The target is an AsnC family protein from Roseobacteraceae, possibly a single domain of it.

Target sequence: MTCLFVQIRCRPGTAYAVADQIGLREIHSELYSTSGEYDLLLKLYVPEGQDIGRYINENLLDIDGIERTYTTQTYKAF

The binder is an antibody Fv, numbered sequentially along each chain.

Starting design: VH: QVQLVQSGAEVKKPGASVKVSCKASGYKYKYANIHWVRQAPGQGLEWMGEIKLNDDTTNYNEKFNTRVTMTRDTSTSTVYMELSSLRSEDTAVYYCVLREVDPSGRLLEYWGQGTTVTVSS VL: DIQLTQSPSFLSASVGDRVTITCSASTSLFLLEWYQQKPGKAPKLLIYTVSKLASGVPSRFSGSGSGTEFTLTISSLQPEDFATYYCHQTLNSQPTFGQGTKLEIK

Predicted structure:
Amino acid sequence: MTCLFVQIRCRPGTAYAVADQIGLREIHSELYSTSGEYDLLLKLYVPEGQDIGRYINENLLDIDGIERTYTTQTYKAF
Amino acid sequence: QVQLVQSGAEVKKPGASVKVSCKASGYKYKYANIHWVRQAPGQGLEWMGEIKLNDDTTNYNEKFNTRVTMTRDTSTSTVYMELSSLRSEDTAVYYCVLREVDPSGRLLEYWGQGTTVTVSS
Amino acid sequence: DIQLTQSPSFLSASVGDRVTITCSASTSLFLLEWYQQKPGKAPKLLIYTVSKLASGVPSRFSGSGSGTEFTLTISSLQPEDFATYYCHQTLNSQPTFGQGTKLEIK
Repeated sequence: MTCLFVQIRCRPGTAYAVADQIGLREIHSELYSTSGEYDLLLKLYVPEGQDIGRYINENLLDIDGIERTYTTQTYKAF
Repeated sequence: QVQLVQSGAEVKKPGASVKVSCKASGYKYKYANIHWVRQAPGQGLEWMGEIKLNDDTTNYNEKFNTRVTMTRDTSTSTVYMELSSLRSEDTAVYYCVLREVDPSGRLLEYWGQGTTVTVSS
Repeated sequence: DIQLTQSPSFLSASVGDRVTITCSASTSLFLLEWYQQKPGKAPKLLIYTVSKLASGVPSRFSGSGSGTEFTLTISSLQPEDFATYYCHQTLNSQPTFGQGTKLEIK
């Protein structure tokens, strides 16, 4: 499993609806509302051998309200 | 039409294992998961774990430590929950529960009929 | 684990009454579900994502709340509504249920 952090910017007024859909899809390990340029911080795990960009596109980006994402791939936890 | 059919009632002795099956048919969507929930006589509901139907990843209630295992046979559309090292407090009705999200974002949820497991000496 | 505490544990009411059941969480939640269970039957989903009715659930049921406090309301109690009600959270990787509220006929 590869651990990713995805910052999500939502259309004004849609952040909670976006969070609900992420939760209902059960694709998250952790999900937080955040201050700053982005509205949500998502931690998720991607199965080994999966194309990360495709995985995000197919499982996340079709949720209505998402305007922009910024994905950070991790290598090692300390 | 979604259908969840569970295996029949089981009577076990302490220390044994039980494997309950849940045959799931008619679900349509990629965000479909099978959860297992049990209910001891006169008690509330207790979540045991889940298996994701798109990639077979599992997540277990830590209370059961390593006693619970969930597996799937895709050729028969059947999910199994195995509970080992049985104790009398494991006497309960065990439900499989299918949860899926449709294209409009609605949660659809279906329960099996339940499987009674009795653990007695 | 996230603890869910329901109040009251037991409630007696008459047909036509407005009934409110409360669920208090040990941490802030954005997802909360409500279930109904009749004796000898599997639970039935009533409400998901705090306030959305599940398919086929009568409109007399409603959910509300935010943060750590959530409510299930039945606006006009019907004979078929006497049951045990559970709240349920799926926020983290360890879903939990409330202890239940038994609603009985007065």

The target's site runs from a helix bearing Tyr16 to Arg25, through a loop holding Glu26 and His28, into a strand. Nearby lie Met1, Pro47, Gln50 and a second helix with Tyr55, Glu58 and Asn59. Every structure and binding effect here is computed rather than measured. Each round makes two swaps in the incumbent, the best design so far.

Problem: Would valine in place of both heavy-chain Leu107 and light-chain Phe30 make predicted binding worse or better?

Solution: Worse. Val107 still rests on target Leu24, but Val30 gives up the ring's packing on target Ala19 and Leu31 and only grazes Asp20. Heavy-chain bonds to target Glu26 and Gln21 also vanish, suggesting that the smaller side chains unsettle the fit.

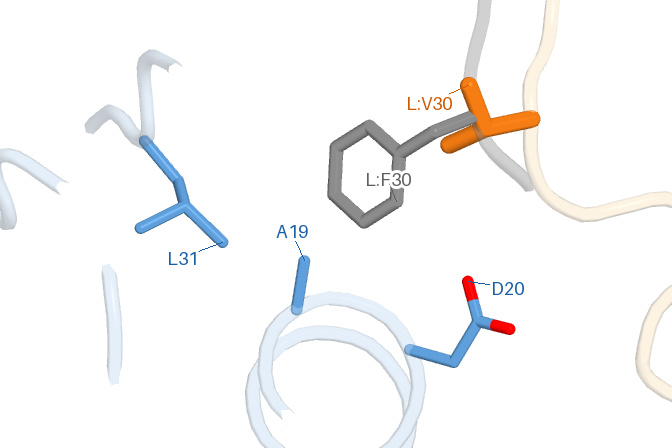
Valine in place of light-chain Phe30 near target Ala19, Asp20 and Leu31, with the old side chain gray, the new orange and the target blue. The close-ups each come from a single predicted structure, whose polar contacts are dashed; a bond that most other predictions lack is treated as absent in the text.

Problem: True or false: leucine in place of heavy-chain Arg99, with glutamate in place of light-chain Leu91, is predicted to outperform the incumbent.

Solution: False, it falls far behind, with no reliable docking. Arg99 formed a salt bridge with target Glu26, and Leu91 a backbone hydrogen bond with target His28. Removing a positive charge and adding a negative one probably suits this acidic loop poorly.

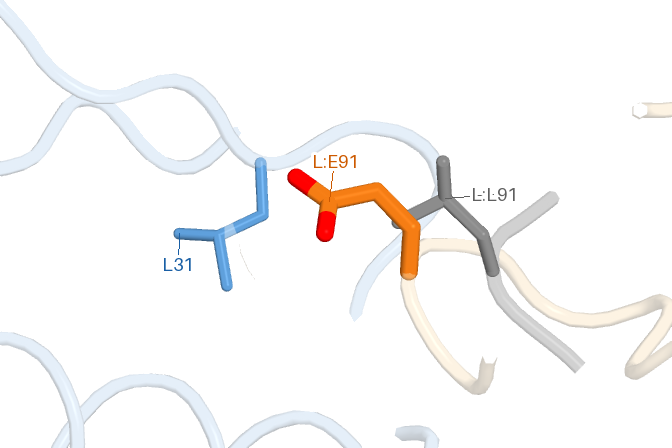
Glutamate in place of light-chain Leu91, with target Leu31.

Problem: Does threonine in place of both heavy-chain Arg99 and Gly105 gain or lose predicted affinity?

Solution: It loses a great deal, and the model cannot place the binder with confidence. Threonine cannot reproduce the salt bridge to target Glu26, and it may also disturb the loop where Gly105's backbone bonded to target Gln21.

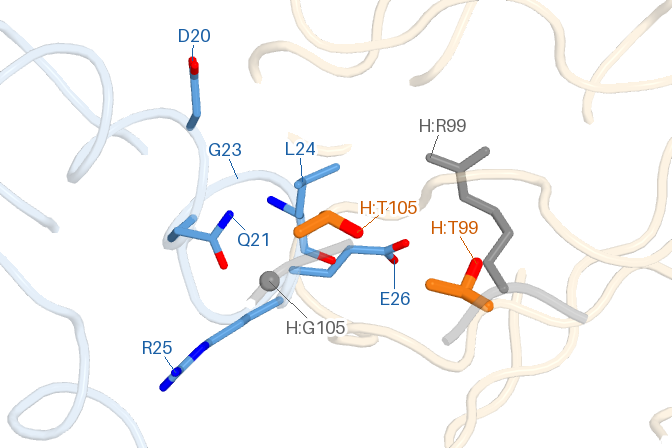
Threonine in place of heavy-chain Arg99 and Gly105, overlaid on the earlier pose near target Gln21, Leu24 and Glu26.

Problem: Does phenylalanine in place of both heavy-chain Tyr31 and Asp55 strengthen predicted binding?

Solution: Yes, and this becomes the incumbent. Phe31 gives up hydrogen bonds to target Arg25 and the Glu58 backbone but lies against Arg25, Ile27 and Asn59. Where Asp55 only brushed target Pro47, Phe55 covers Pro47, Gln50 and Tyr55. The broader packing plausibly outweighs the lost bonds.

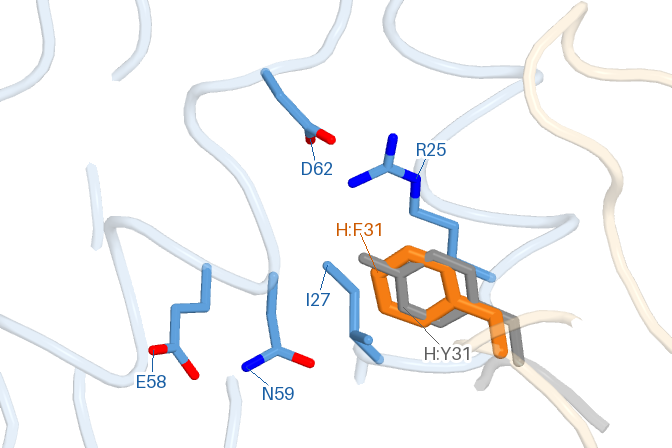
Phenylalanine in place of heavy-chain Tyr31, among target Arg25, Ile27, Glu58 and Asn59.

Problem: Would aspartate in place of heavy-chain Asn33, with alanine in place of heavy-chain Gly105, make modelled binding worse or better?

Solution: Neither, so the incumbent stays. Asp33 replaces a hydrogen bond to target Glu26 with a like charge beside it, and heavy-chain His35 loses its bond there too. Ala105 keeps the backbone bond to target Gln21 and adds packing, which may compensate.

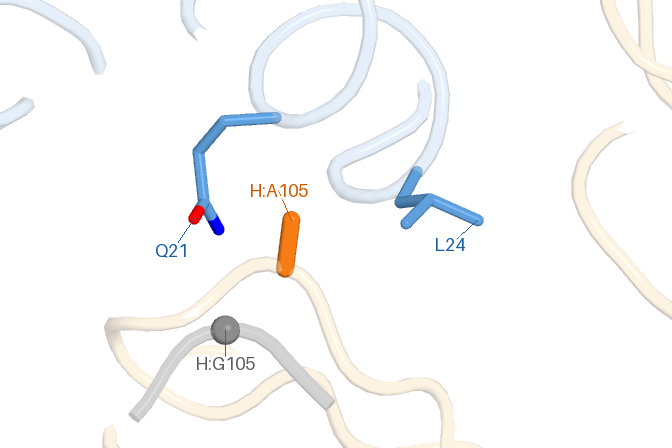
Alanine in place of heavy-chain Gly105, near target Gln21 and Leu24.

Problem: True or false: arginine in place of heavy-chain Val101, with aspartate in place of light-chain Thr90, is expected to beat the incumbent.

Solution: False, it does far worse, and no dependable pose emerges. Val101 sat against target Leu24, while Thr90 scarcely reached target His28. A long, charged side chain may fit badly on that leucine, though the aspartate could also be responsible.

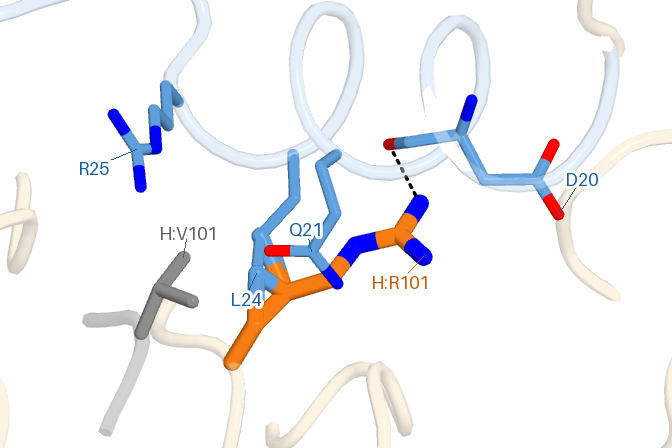
Arginine in place of heavy-chain Val101, near target Asp20, Gln21, Leu24 and Arg25.

Problem: Does histidine in place of heavy-chain Phe31, with aspartate in place of heavy-chain Phe55, gain or lose computed affinity?

Solution: Neither; affinity is about conserved. His31 leaves target Ile27 but still lies on Arg25 and Asn59, and hydrogen-bonds to Arg25 and Asp62. Those bonds may offset the packing that Asp55 surrenders on target Pro47, Gln50 and Tyr55.

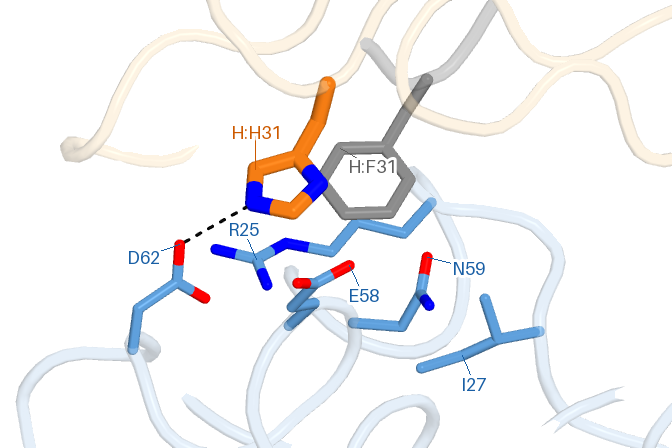
Histidine in place of heavy-chain Phe31, near target Arg25, Asn59 and Asp62.

Problem: Does leucine in place of heavy-chain Gly105, with glycine in place of light-chain Leu31, strengthen modelled binding?

Solution: No, it weakens. Leu105 leans on target Gln21 but loses the backbone bond. Gly31 has no side chain to cover target Asp20 and Gly23, and light-chain Thr49 slips off target Leu24. Either swap could loosen the hold on this helix.

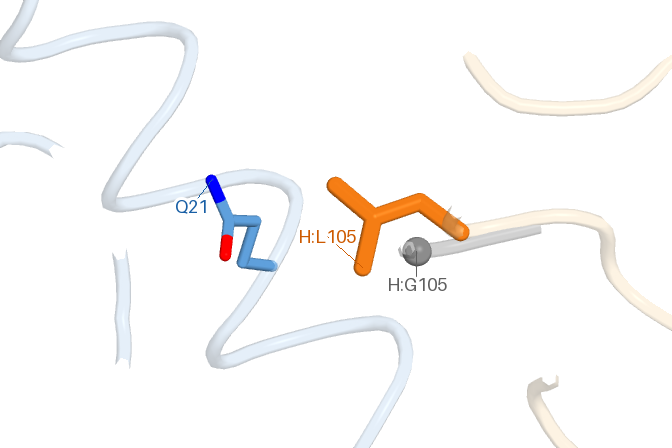
Leucine in place of heavy-chain Gly105, beside target Gln21.

Problem: Would lysine in place of heavy-chain Glu50, with alanine in place of light-chain Val50, make predicted binding worse or better?

Solution: Better, and both swaps carry forward. Glu50 held a negative charge close to target Glu26, whereas Lys50 forms a salt bridge with it. Light-chain position 50 has no lasting contact either way, so turning repulsion into attraction is the likelier cause.

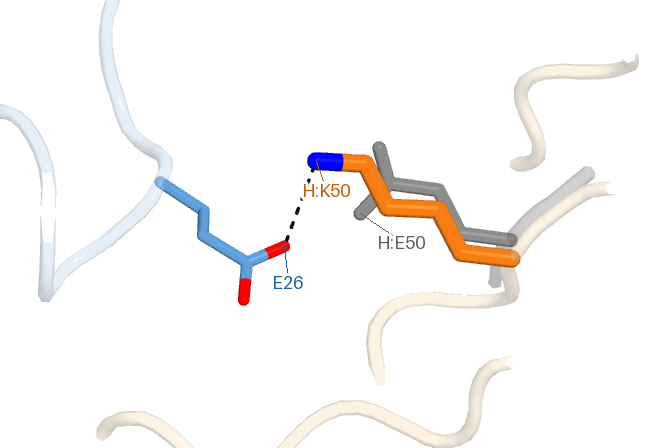
Lysine in place of heavy-chain Glu50, beside target Glu26.

Problem: True or false: valine in place of light-chain Phe30, with asparagine in place of light-chain Thr49, is predicted to outperform the incumbent.

Solution: False, it underperforms. Asn49 keeps threonine's contacts with target Asp20 and Leu24. Val30, however, merely skims Asp20, where the ring covered target Ala19, Asp20 and Leu31. As in the first round, valine seems too short.

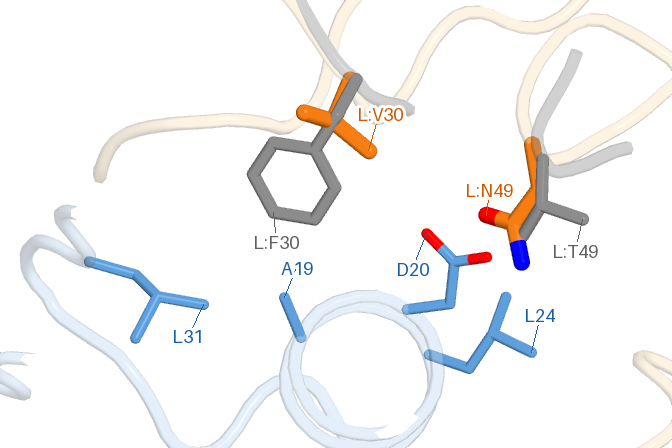
Valine in place of light-chain Phe30 and asparagine in place of light-chain Thr49, near target Ala19, Asp20, Leu24 and Leu31.

Problem: Does tryptophan in place of heavy-chain Phe31, with histidine in place of light-chain Phe30, gain or lose expected affinity?

Solution: It loses affinity. Trp31 stays on target Arg25 and Asn59 and adds a hydrogen bond to Asn59. His30 leaves target Ala19 and Leu31 and hydrogen-bonds to Asp20 and the Tyr16 backbone. Perhaps these polar bonds do not repay the lost nonpolar contact.

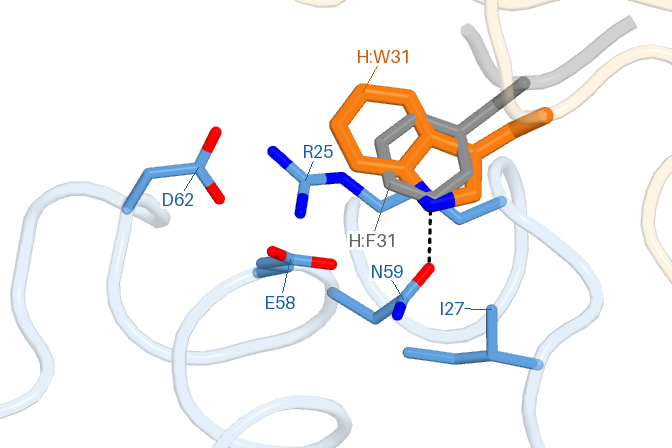
Tryptophan in place of heavy-chain Phe31, near target Arg25, Ile27 and Asn59.

Problem: Does tyrosine in place of heavy-chain Phe55, with asparagine in place of heavy-chain Asp56, strengthen predicted binding?

Solution: Yes, and the pair joins the incumbent. The tyrosine keeps the ring's packing on target Pro47, Gln50 and Tyr55 and adds a hydrogen bond to Asn59. Position 56 stays out of steady contact, although shedding a negative charge near an acidic target could also help.

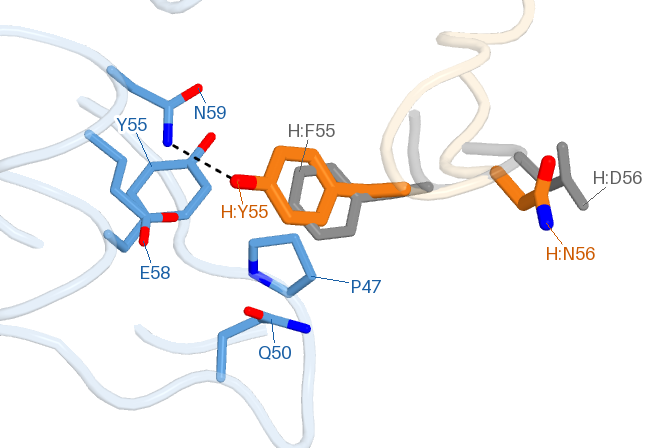
Tyrosine in place of heavy-chain Phe55 and asparagine in place of heavy-chain Asp56, near target Pro47, Gln50, Tyr55 and Asn59.

Problem: Would alanine in place of heavy-chain Glu109, with asparagine in place of light-chain Ser93, make computed binding worse or better?

Solution: Neither. Position 109 does not engage the target before or after. Ser93 grazed target Ser29, and Asn93 grazes both His28 and Ser29, probably too lightly to matter.

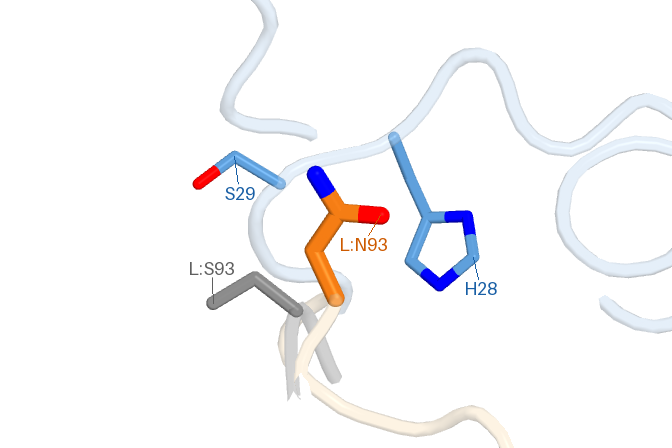
Asparagine in place of light-chain Ser93, near target His28 and Ser29.

Problem: True or false: threonine in place of heavy-chain Lys28, with phenylalanine in place of heavy-chain Tyr55, is expected to beat the incumbent.

Solution: False, it underperforms. Neither residue at 28 makes stable contact. Phe55 lies against target Gln50, Tyr55 and Asn59 but loses Pro47 and the hydrogen bond to Asn59, which again suggests that the hydroxyl is useful.

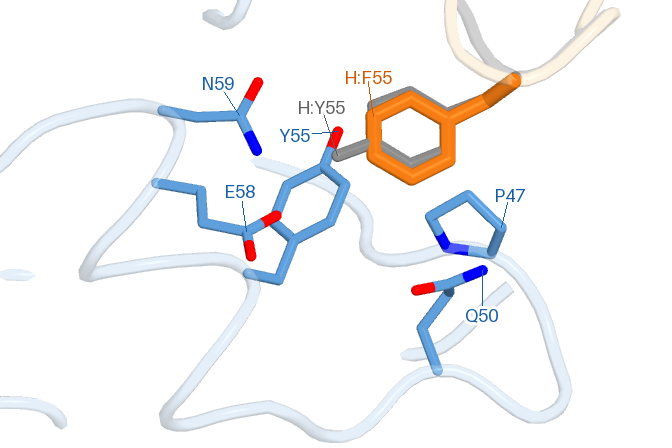
Phenylalanine in place of heavy-chain Tyr55, near target Pro47, Gln50, Tyr55 and Asn59.

Problem: Does asparagine in place of both light-chain Lys52 and Ser93 gain or lose modelled affinity?

Solution: Neither, and the incumbent stands. Position 52 remains clear of the target, and Asn93 again just brushes target His28 and Ser29. Light-chain Phe30 picks up target Asp20, to no evident benefit.

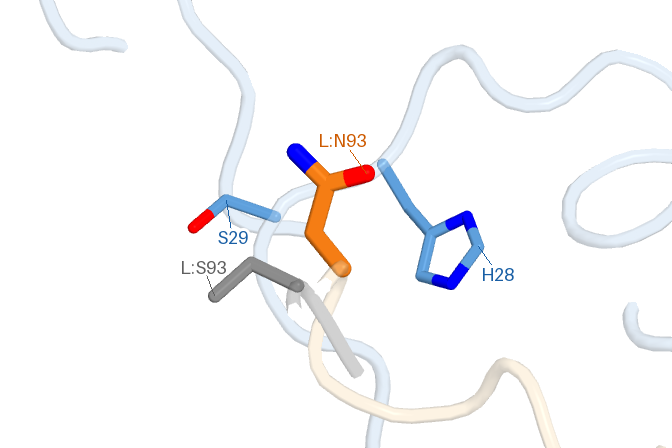
Asparagine in place of light-chain Ser93, beside target His28 and Ser29.

Problem: Does alanine in place of heavy-chain Thr57, with isoleucine in place of heavy-chain Leu107, strengthen predicted binding?

Solution: No, it weakens. Thr57 nestled against target Met1 and Pro47, while Ala57 hardly reaches Pro47. Ile107 still meets target Leu24, so the visible loss is at 57, though isoleucine's different branching may contribute.

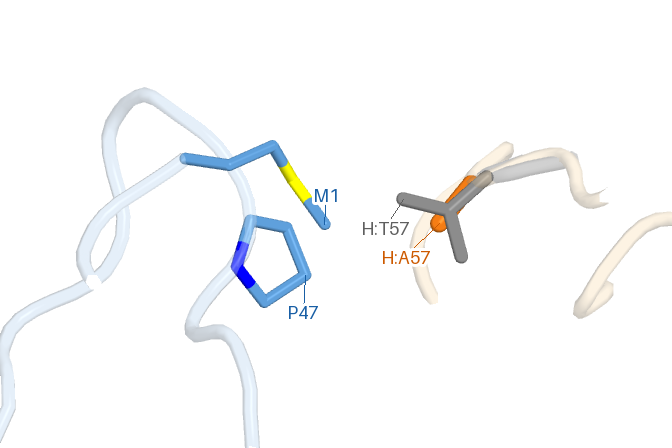
Alanine in place of heavy-chain Thr57, near target Met1 and Pro47.

Problem: Would glutamate in place of heavy-chain Lys50, with aspartate in place of heavy-chain Tyr55, make predicted binding worse or better?

Solution: Worse. The salt bridge with target Glu26 reverts to a meeting of like charges. Asp55 loses the ring's packing and its bond to target Asn59, and heavy-chain Thr57 comes off target Pro47. Both reversions plausibly cost something.

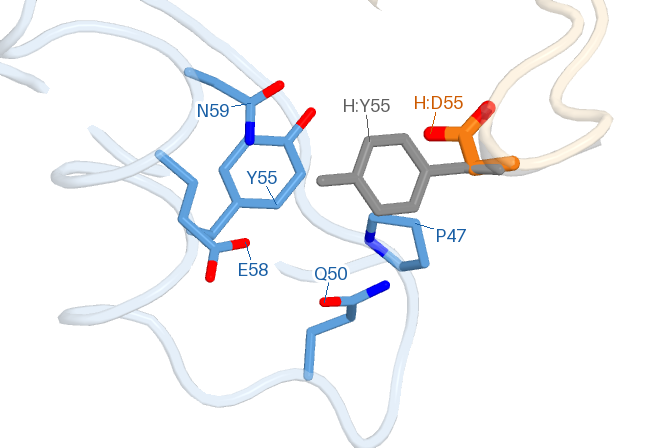
Aspartate in place of heavy-chain Tyr55, near target Pro47, Gln50, Tyr55 and Asn59.

The best design is the incumbent from round twelve, predicted to bind far better than the start, with a confidently modelled interface. It carries heavy-chain Phe31, Lys50, Tyr55 and Asn56, and light-chain Ala50.

Final design: VH: QVQLVQSGAEVKKPGASVKVSCKASGYKYKFANIHWVRQAPGQGLEWMGKIKLNYNTTNYNEKFNTRVTMTRDTSTSTVYMELSSLRSEDTAVYYCVLREVDPSGRLLEYWGQGTTVTVSS VL: DIQLTQSPSFLSASVGDRVTITCSASTSLFLLEWYQQKPGKAPKLLIYTASKLASGVPSRFSGSGSGTEFTLTISSLQPEDFATYYCHQTLNSQPTFGQGTKLEIK

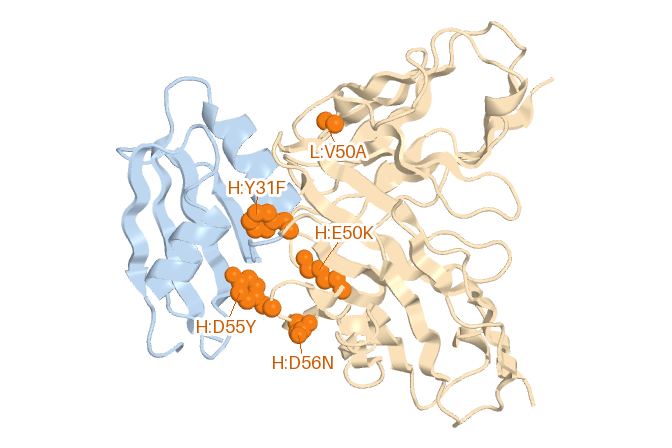
The whole final complex, target pale blue and binder pale orange, with side chains that differ from the start as orange spheres.

Because swaps come in pairs, credit to single residues is inferred. The predictions favor surrounding target Glu26 with positive charges at heavy-chain 50 and 99, supported by hydrogen bonds from heavy-chain Asn33, His35 and Lys52. They favor rings at heavy-chain 31, against target Arg25 and Asn59, and at heavy-chain 55, where tyrosine both covers target Pro47 and bonds to Asn59, with heavy-chain Thr57 filling in alongside.

On the target's first helix, they favor nonpolar heavy-chain Val101 and Leu107 against Leu24, a small residue at heavy-chain 105 beside Gln21, and light-chain Phe30 and Leu31 around Ala19, Asp20 and Gly23. They argue against shortening these packing side chains, giving up heavy-chain Arg99, keeping an acid at heavy-chain 50, or adding charges at heavy-chain 101 and light-chain 90 or 91.